Antibody substitutions against the molybdopterin synthase sulfur carrier subunit

Our target is the sulfur carrier subunit of molybdopterin synthase, a small protein that delivers sulfur during molybdenum cofactor synthesis.

Target sequence: MTTDNTIVVKFFARLREELDTATLEIEAEPGLTAGRLLQDLAAKGGNWAQLDGAQPVMIAVNQVMTKPEKELQAGDEVAFFPPVTGG

The site is mostly loops, including the tail at the protein's C-terminus, with a few strand and helix residues alongside.

We start from this antibody Fv: VH: QVQLVQSGAEVKKPGSSVKVSCKASGYTETNPGISWVRQAPGQGLEYLGIIIPDLGIYNYNEKFKGRVTITADKSTSTAYMELSSLRSEDTAVYYCARNRLGTHPNDNAEVVWGQGTMVTVSS VL: DVVMTQSPLSLPVTLGQPASISCRSSQSVQYFYGLNFLYWFQQRPGQSPRRLIYKASNRSSGVPDRFSGSGSGTDFTLKISRVEAEDVGVYYCMQTLDLPFTFGQGTKLEIK

Backbone model:
Amino acid sequence: MTTDNTIVVKFFARLREELDTATLEIEAEPGLTAGRLLQDLAAKGGNWAQLDGAQPVMIAVNQVMTKPEKELQAGDEVAFFPPVTGG
Amino acid sequence: QVQLVQSGAEVKKPGSSVKVSCKASGYTETNPGISWVRQAPGQGLEYLGIIIPDLGIYNYNEKFKGRVTITADKSTSTAYMELSSLRSEDTAVYYCARNRLGTHPNDNAEVVWGQGTMVTVSS
Amino acid sequence: DVVMTQSPLSLPVTLGQPASISCRSSQSVQYFYGLNFLYWFQQRPGQSPRRLIYKASNRSSGVPDRFSGSGSGTDFTLKISRVEAEDVGVYYCMQTLDLPFTFGQGTKLEIK
Repeated sequence: MTTDNTIVVKFFARLREELDTATLEIEAEPGLTAGRLLQDLAAKGGNWAQLDGAQPVMIAVNQVMTKPEKELQAGDEVAFFPPVTGG
Repeated sequence: QVQLVQSGAEVKKPGSSVKVSCKASGYTETNPGISWVRQAPGQGLEYLGIIIPDLGIYNYNEKFKGRVTITADKSTSTAYMELSSLRSEDTAVYYCARNRLGTHPNDNAEVVWGQGTMVTVSS
Repeated sequence: DVVMTQSPLSLPVTLGQPASISCRSSQSVQYFYGLNFLYWFQQRPGQSPRRLIYKASNRSSGVPDRFSGSGSGTDFTLKISRVEAEDVGVYYCMQTLDLPFTFGQGTKLEIK
């Protein structure tokens, strides 16, 4: 009866290295956005605090680049990574 | 230092497809991005899309979604852009550009462009 | 789509004089902590584009200090303090906050 209600979160490049974390799982909740997830993660303190917008963070959901306003759902894969260069 | 060399000019008929290659040399990045941009004669730059293969990210300009496919072959360090259902309006110079993920705040990672590939669509 | 509007579209300049190019976006390209996802490119005749300025105000490696970028939100400016012959070409602004990424129309700089 119980269904898996998780979102997989992945970190790449400098973020993976500085957070010493490649992957984590969080519980999905109604109305959770990628931007709010970043703020929640930043609240962990230490190196995580950089996610609170001190540095730009790019977002992909299910391998599609998106914005912080993207609402997240159970089963989503969210990737956070540093900005790519223009062009 | 990375250099991008694109395949040669192409002349195509409307309704056909074109596949442009972009070979990188000197590549050492772990998470490279490859973008494609075009420029019609006498006109400005227009973005087609970007891939970051190591992240599994494929993002296309919605104007071209369904007609543009961007791929990469890691073993040959070559990226490809394929545009299908060609129209005369697709006549342009097509550029690939190498992007990289930033490793530091305010990262000034260079963007390297290929030399361009002229694609002419005419009946 | 975010519309990027440049002015002027044609810019004849006397050698050694300053030049200024405006770029306006139809919506803010500013993100966290005031960071602006706005870039300037130079395309010399017959060449591929070259990035001059990233994140509104930062010069790319090898770009002379006579080039400077400024602005925030929706209103940005590229300035050349003293135009040289090698500066001839077309200048584009680009935003990378919203998909699809979009360019301005280009400003053609010429020596008169």

Every structure and binding effect here is computed rather than measured in a laboratory. Numbering is sequential along each chain. Each round modifies the parent sequence, our best design so far, and is compared with it.

1. With light-chain Leu35→Ile in CDR-L1, the antibody is predicted to bind better, and we keep the substitution. The starting antibody cannot be placed reliably, and isoleucine makes no lasting target contact, so contacts cannot explain the gain.

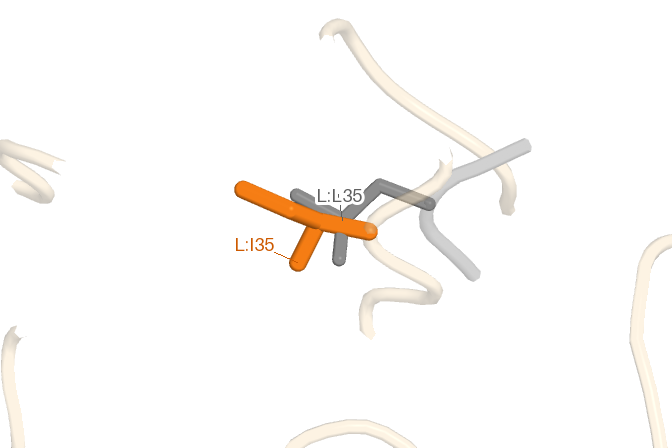
Light-chain Leu35→Ile, with the old side chain gray and the new orange; target residues, blue when present, are too distant to appear. These views use one predicted model apiece and draw its polar contacts as dashes; the text goes by what most predictions agree on, which may be fewer bonds.

2. Next comes light-chain Phe32→Lys in CDR-L1, and predicted affinity improves greatly. Phenylalanine rests against target Gln50, whereas lysine forms a salt bridge with target Asp52 and hydrogen bonds to the Asp52 and Gly53 backbone. A positive charge likely anchors this acidic loop. We carry it forward.

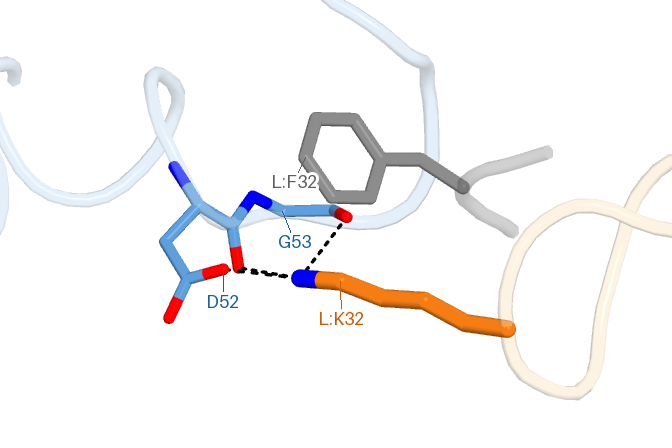
Light-chain Phe32→Lys beside target Asp52 and Gly53.

3. Under light-chain Tyr31→Asn, next door, binding is expected to be strongly disfavoured. Tyrosine lies against target Ala54, Gln55 and Pro56, a stretch asparagine only grazes. This loop seems to need the broad ring, so tyrosine stays.

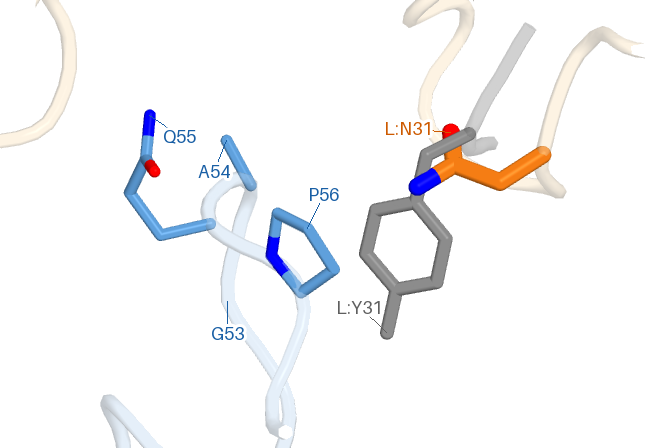
Light-chain Tyr31→Asn with target Gly53 through Pro56.

4. With heavy-chain Arg100→Val in CDR-H3, modelled association deteriorates. Arginine's backbone hydrogen bonds to target Thr85, while valine holds no stable contact. Its branched side chain may shift the backbone away from the tail. We retain arginine.

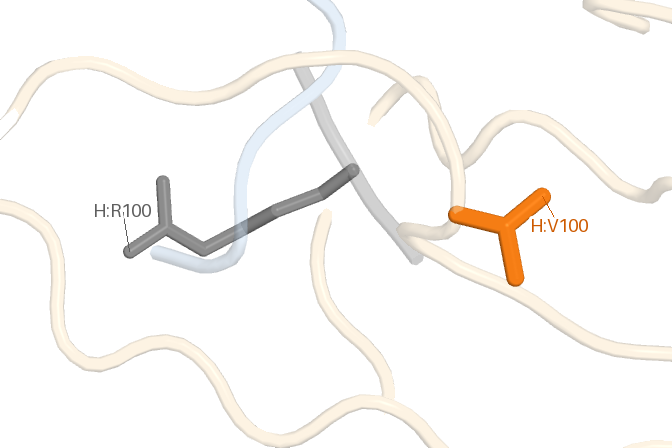
Heavy-chain Arg100→Val, with no target residue near enough to show.

5. Following heavy-chain Ile52→Met and Ile57→Val in CDR-H2, plus light-chain Leu99→Asp in CDR-L3, predicted affinity decreases. The new methionine keeps target Phe81 and adds Met65, while valine loses Phe81. Aspartate gives up leucine's packing against target Met65 and Thr66 and its backbone bond to Lys67. Lost hydrophobic coverage may matter, but we cannot blame one substitution, and we set the combination aside.

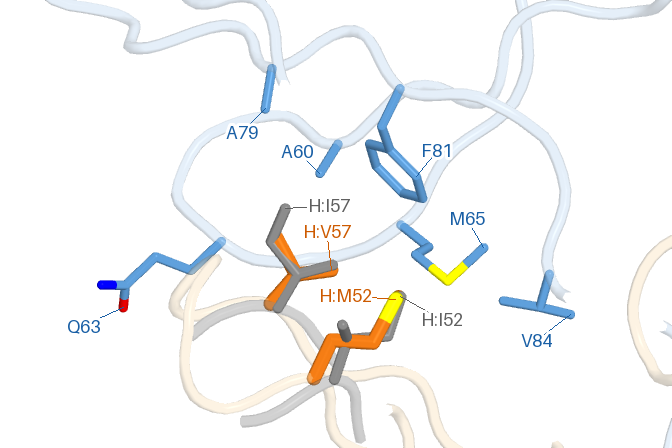
Heavy-chain Ile52→Met and Ile57→Val near target Ala60, Gln63, Met65 and Phe81.

6. With heavy-chain Asn59→Val in CDR-H2, and Asn99→His and Thr103→Glu in CDR-H3, the antibody is predicted to bind about as well as before. Valine loses a hydrogen bond to the target Met65 backbone, histidine adds one to the Thr85 backbone, and glutamate meets target Pro83. Gains and losses may cancel, and the parent sequence stands.

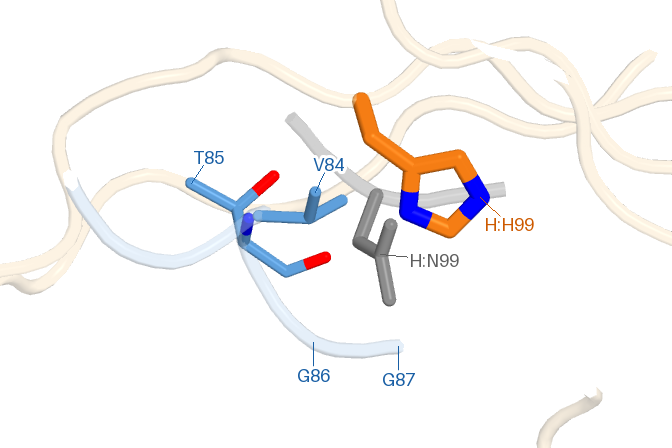
Heavy-chain Asn99→His beside target Val84 through Gly87.

7. For heavy-chain Thr103→Asp alone, computed affinity worsens. Threonine only brushes target Arg14; aspartate forms a salt bridge with it and contacts Pro82. However, light-chain Lys32 loses its hydrogen bonds to the target backbone, which may outweigh the new charge pair. Threonine remains.

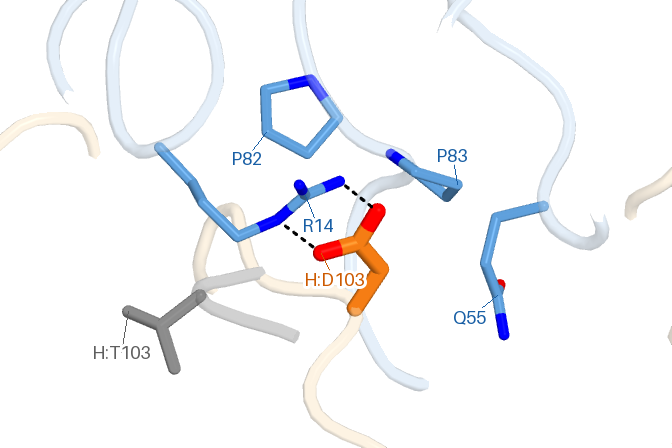
Heavy-chain Thr103→Asp with target Arg14, Gln55, Pro82 and Pro83.

8. Under heavy-chain Ala109→Asp in CDR-H3, the modelled interaction is disfavoured. Aspartate presses against target Thr85, which alanine scarcely reaches, but heavy-chain Asp107 loses that same contact and heavy-chain Leu55 leaves target Phe81. Extra bulk or charge may unsettle the fit, and we discard it.

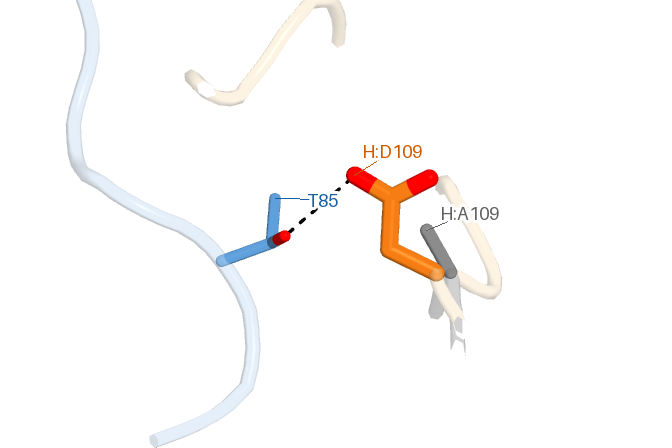
Heavy-chain Ala109→Asp next to target Thr85.

9. With heavy-chain Asp107→Arg in CDR-H3, predicted association weakens. Aspartate sits against target Thr85, whereas arginine finds no regular partner. A longer, oppositely charged side chain may suit this loop poorly. We keep aspartate.

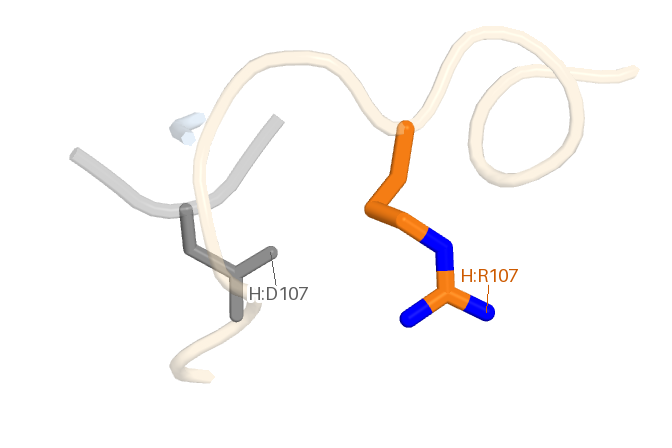
Heavy-chain Asp107→Arg, with no target residue in range.

10. Following heavy-chain His104→Tyr in CDR-H3, expected affinity decreases. Histidine skims target Arg14 and Gln55, and tyrosine skims only Arg14. The cost may be indirect, since light-chain Lys32 loses its bonds to the target backbone and heavy-chain Leu55 loses target Phe81. Histidine stays.

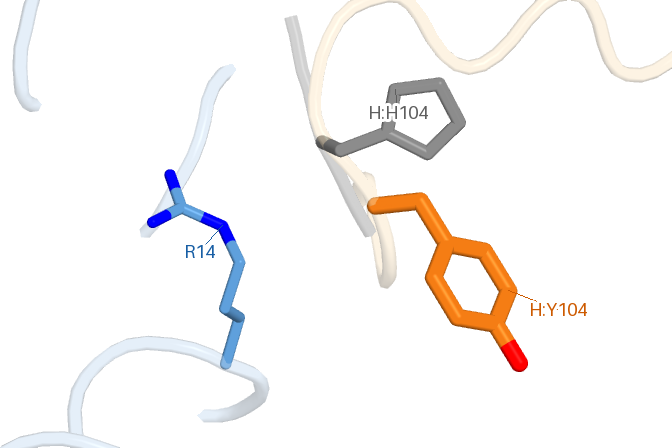
Heavy-chain His104→Tyr near target Arg14.

11. With heavy-chain Tyr58→Ile in CDR-H2, the antibody is predicted to bind far worse. Backbone pairing with target Gln63 and Met65 survives, but the ring's packing against Gln63 and Val64 disappears. Backbone bonds alone appear insufficient here, so we retain tyrosine.

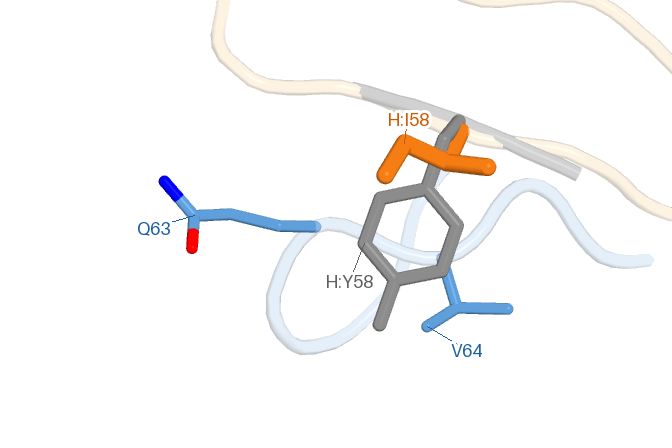
Heavy-chain Tyr58→Ile beside target Gln63 and Val64.

12. We turn to heavy-chain Asp107→Leu, and computed affinity falls sharply. Like arginine, leucine loses the contact with target Thr85; this time light-chain Lys32 also lets go of the target backbone. Aspartate, which stays, may help shape CDR-H3 in a way neither replacement can.

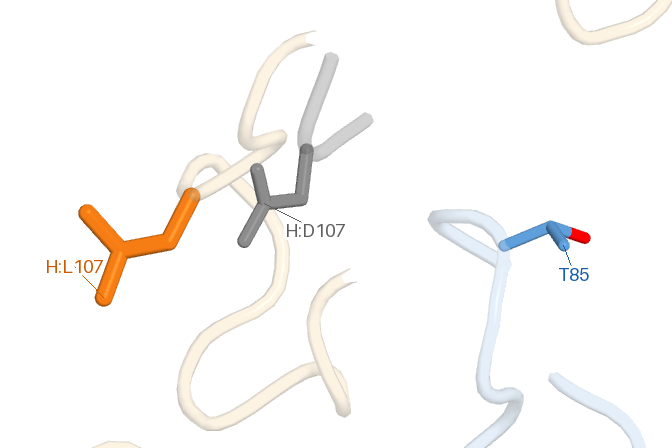
Heavy-chain Asp107→Leu near target Thr85.

13. Under heavy-chain Val111→His in CDR-H3, binding is expected to be disfavoured. Histidine preserves valine's packing against target Gly86, hydrogen bonds to its backbone and reaches Gly87. These added contacts do not explain the decline, though burying a larger polar group could be costly. Valine remains.

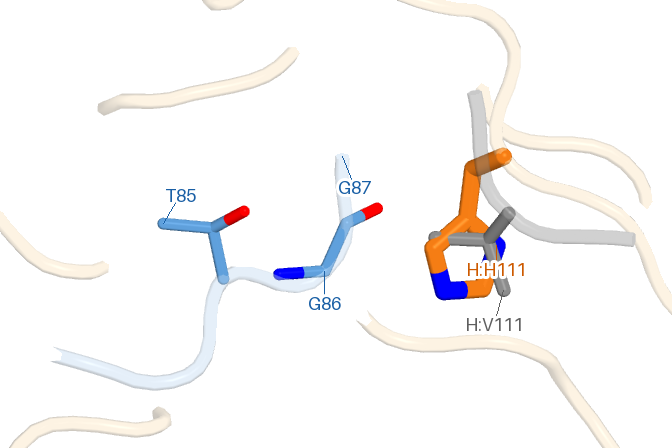
Heavy-chain Val111→His with target Thr85, Gly86 and Gly87.

14. With heavy-chain Pro105→Asn in CDR-H3, modelled association deteriorates. Proline's glancing contact with target Gln55 goes, as does the bond from light-chain Lys32 to target Gly53. We keep proline, whose rigidity may matter more than its contact.

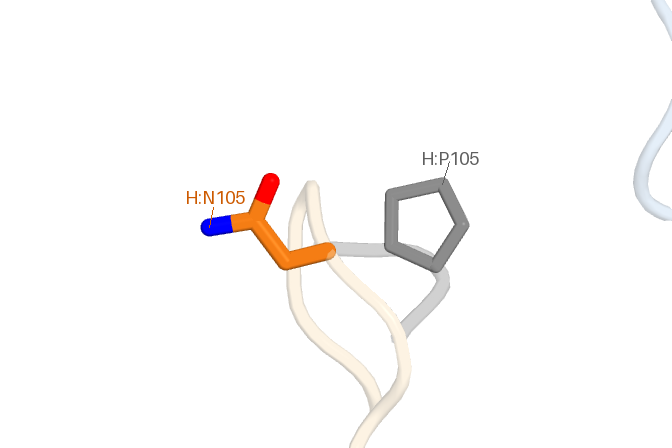
Heavy-chain Pro105→Asn, with no target residue close enough to draw.

15. Following heavy-chain Ile57→Val alone, predicted affinity increases, and we adopt it. Valine retains isoleucine's contacts with target Ala60, Gln63, Met65 and Phe81, while heavy-chain Ile50 now reaches target Met65. The smaller side chain may let CDR-H2 settle closer. The loss in round 5 therefore probably reflects the accompanying substitutions or their combination with this one.

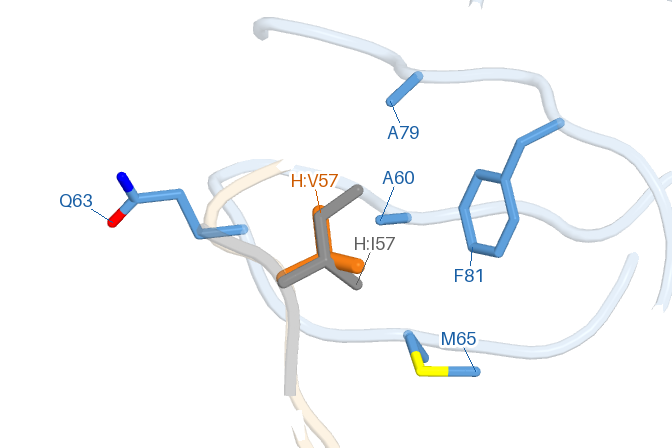
Heavy-chain Ile57→Val among target Ala60, Gln63, Met65 and Phe81.

16. With light-chain Tyr31→Asn in the new parent sequence, the antibody is again predicted to bind far worse. Packing across target Ala54 to Pro56 shrinks to a faint touch on Pro56. Hydrogen bonds gained elsewhere apparently cannot replace the ring, and tyrosine stays.

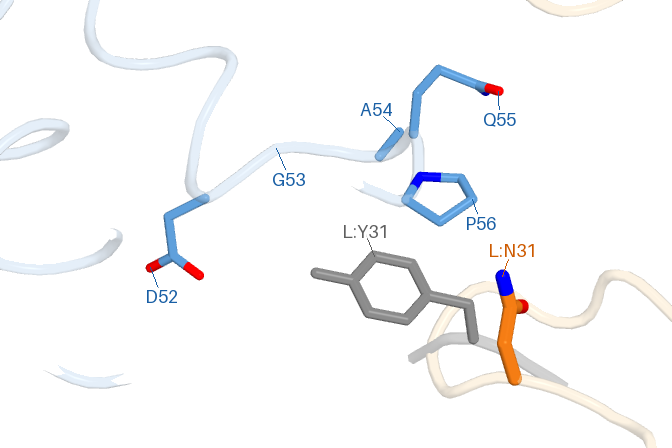
Light-chain Tyr31→Asn alongside target Asp52 through Pro56.

17. For light-chain Thr96→Asn in CDR-L3, computed affinity is roughly maintained. Threonine grazes target Gly87, and asparagine also brushes Val84 and Gly86. Such marginal contacts seem to count for little, and the parent sequence is unchanged.

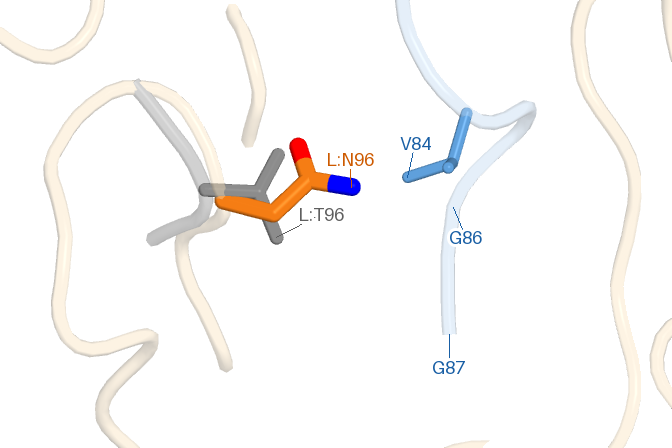
Light-chain Thr96→Asn near target Val84, Gly86 and Gly87.

18. Under heavy-chain Gly102→Glu and Ala109→Gly in CDR-H3, with light-chain Phe37→Tyr in CDR-L1, the modelled interaction is favoured. Glutamate keeps glycine's backbone pairing with target Pro83, adding a hydrogen bond to Gln55 and packing against Pro83 and Thr85. The new glycine, like alanine, hardly meets target Thr85, and tyrosine keeps target Pro56 but loses Pro83. Glutamate's reach is a plausible explanation, but no variant isolates it. We keep all three.

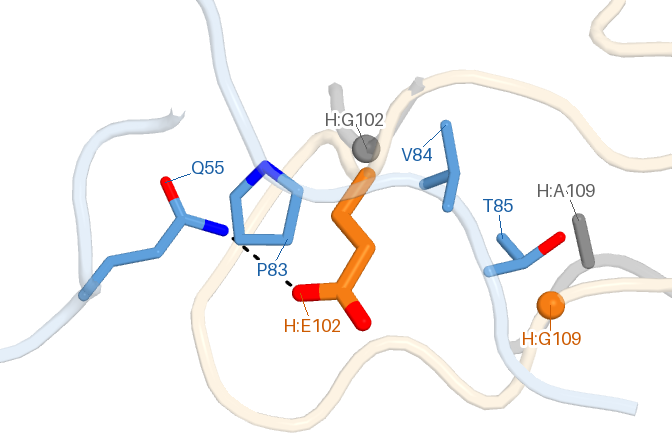
Heavy-chain Gly102→Glu and Ala109→Gly with target Gln55, Pro83, Val84 and Thr85.

Our best design combines light-chain Leu35→Ile, Phe32→Lys and Phe37→Tyr with heavy-chain Ile57→Val, Gly102→Glu and Ala109→Gly. It is predicted to bind far better than the start, with a confidently modelled interface.

Final sequence: VH: QVQLVQSGAEVKKPGSSVKVSCKASGYTETNPGISWVRQAPGQGLEYLGIIIPDLGVYNYNEKFKGRVTITADKSTSTAYMELSSLRSEDTAVYYCARNRLETHPNDNGEVVWGQGTMVTVSS VL: DVVMTQSPLSLPVTLGQPASISCRSSQSVQYKYGINYLYWFQQRPGQSPRRLIYKASNRSSGVPDRFSGSGSGTDFTLKISRVEAEDVGVYYCMQTLDLPFTFGQGTKLEIK

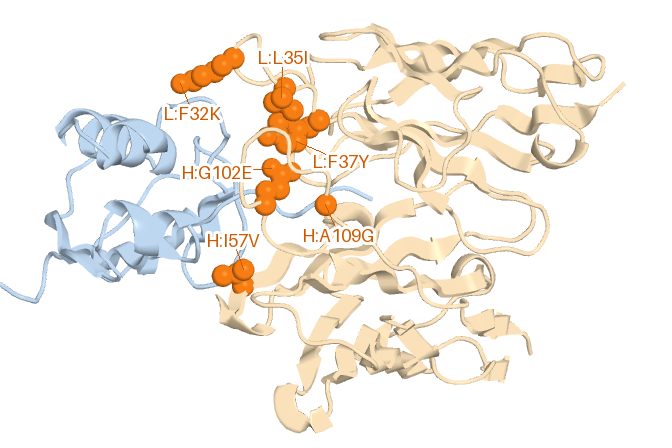
The final complex, with the target pale blue, the antibody pale orange and side chains that differ from the start as orange spheres.

So what does this target want? Along its Asp52 to Pro56 loop, the predictions favour a positive charge at light-chain position 32 and an aromatic ring at light-chain 31. Around target Met65 and Phe81, they favour aliphatic side chains at heavy-chain 50, 52, 55 and 57, with compact valine at 57. Heavy-chain Tyr58 supplies both backbone pairing and ring packing.

For the target's tail, they favour backbone hydrogen bonds from heavy-chain Arg100 and Glu102, in a loop that keeps His104, Pro105, Asp107 and Val111, with a small residue at 109. They argue against stripping the ring from light-chain Tyr31 or heavy-chain Tyr58, replacing heavy-chain Asp107, or placing aspartate at heavy-chain 103 or 109, where a local contact is gained while established ones are lost.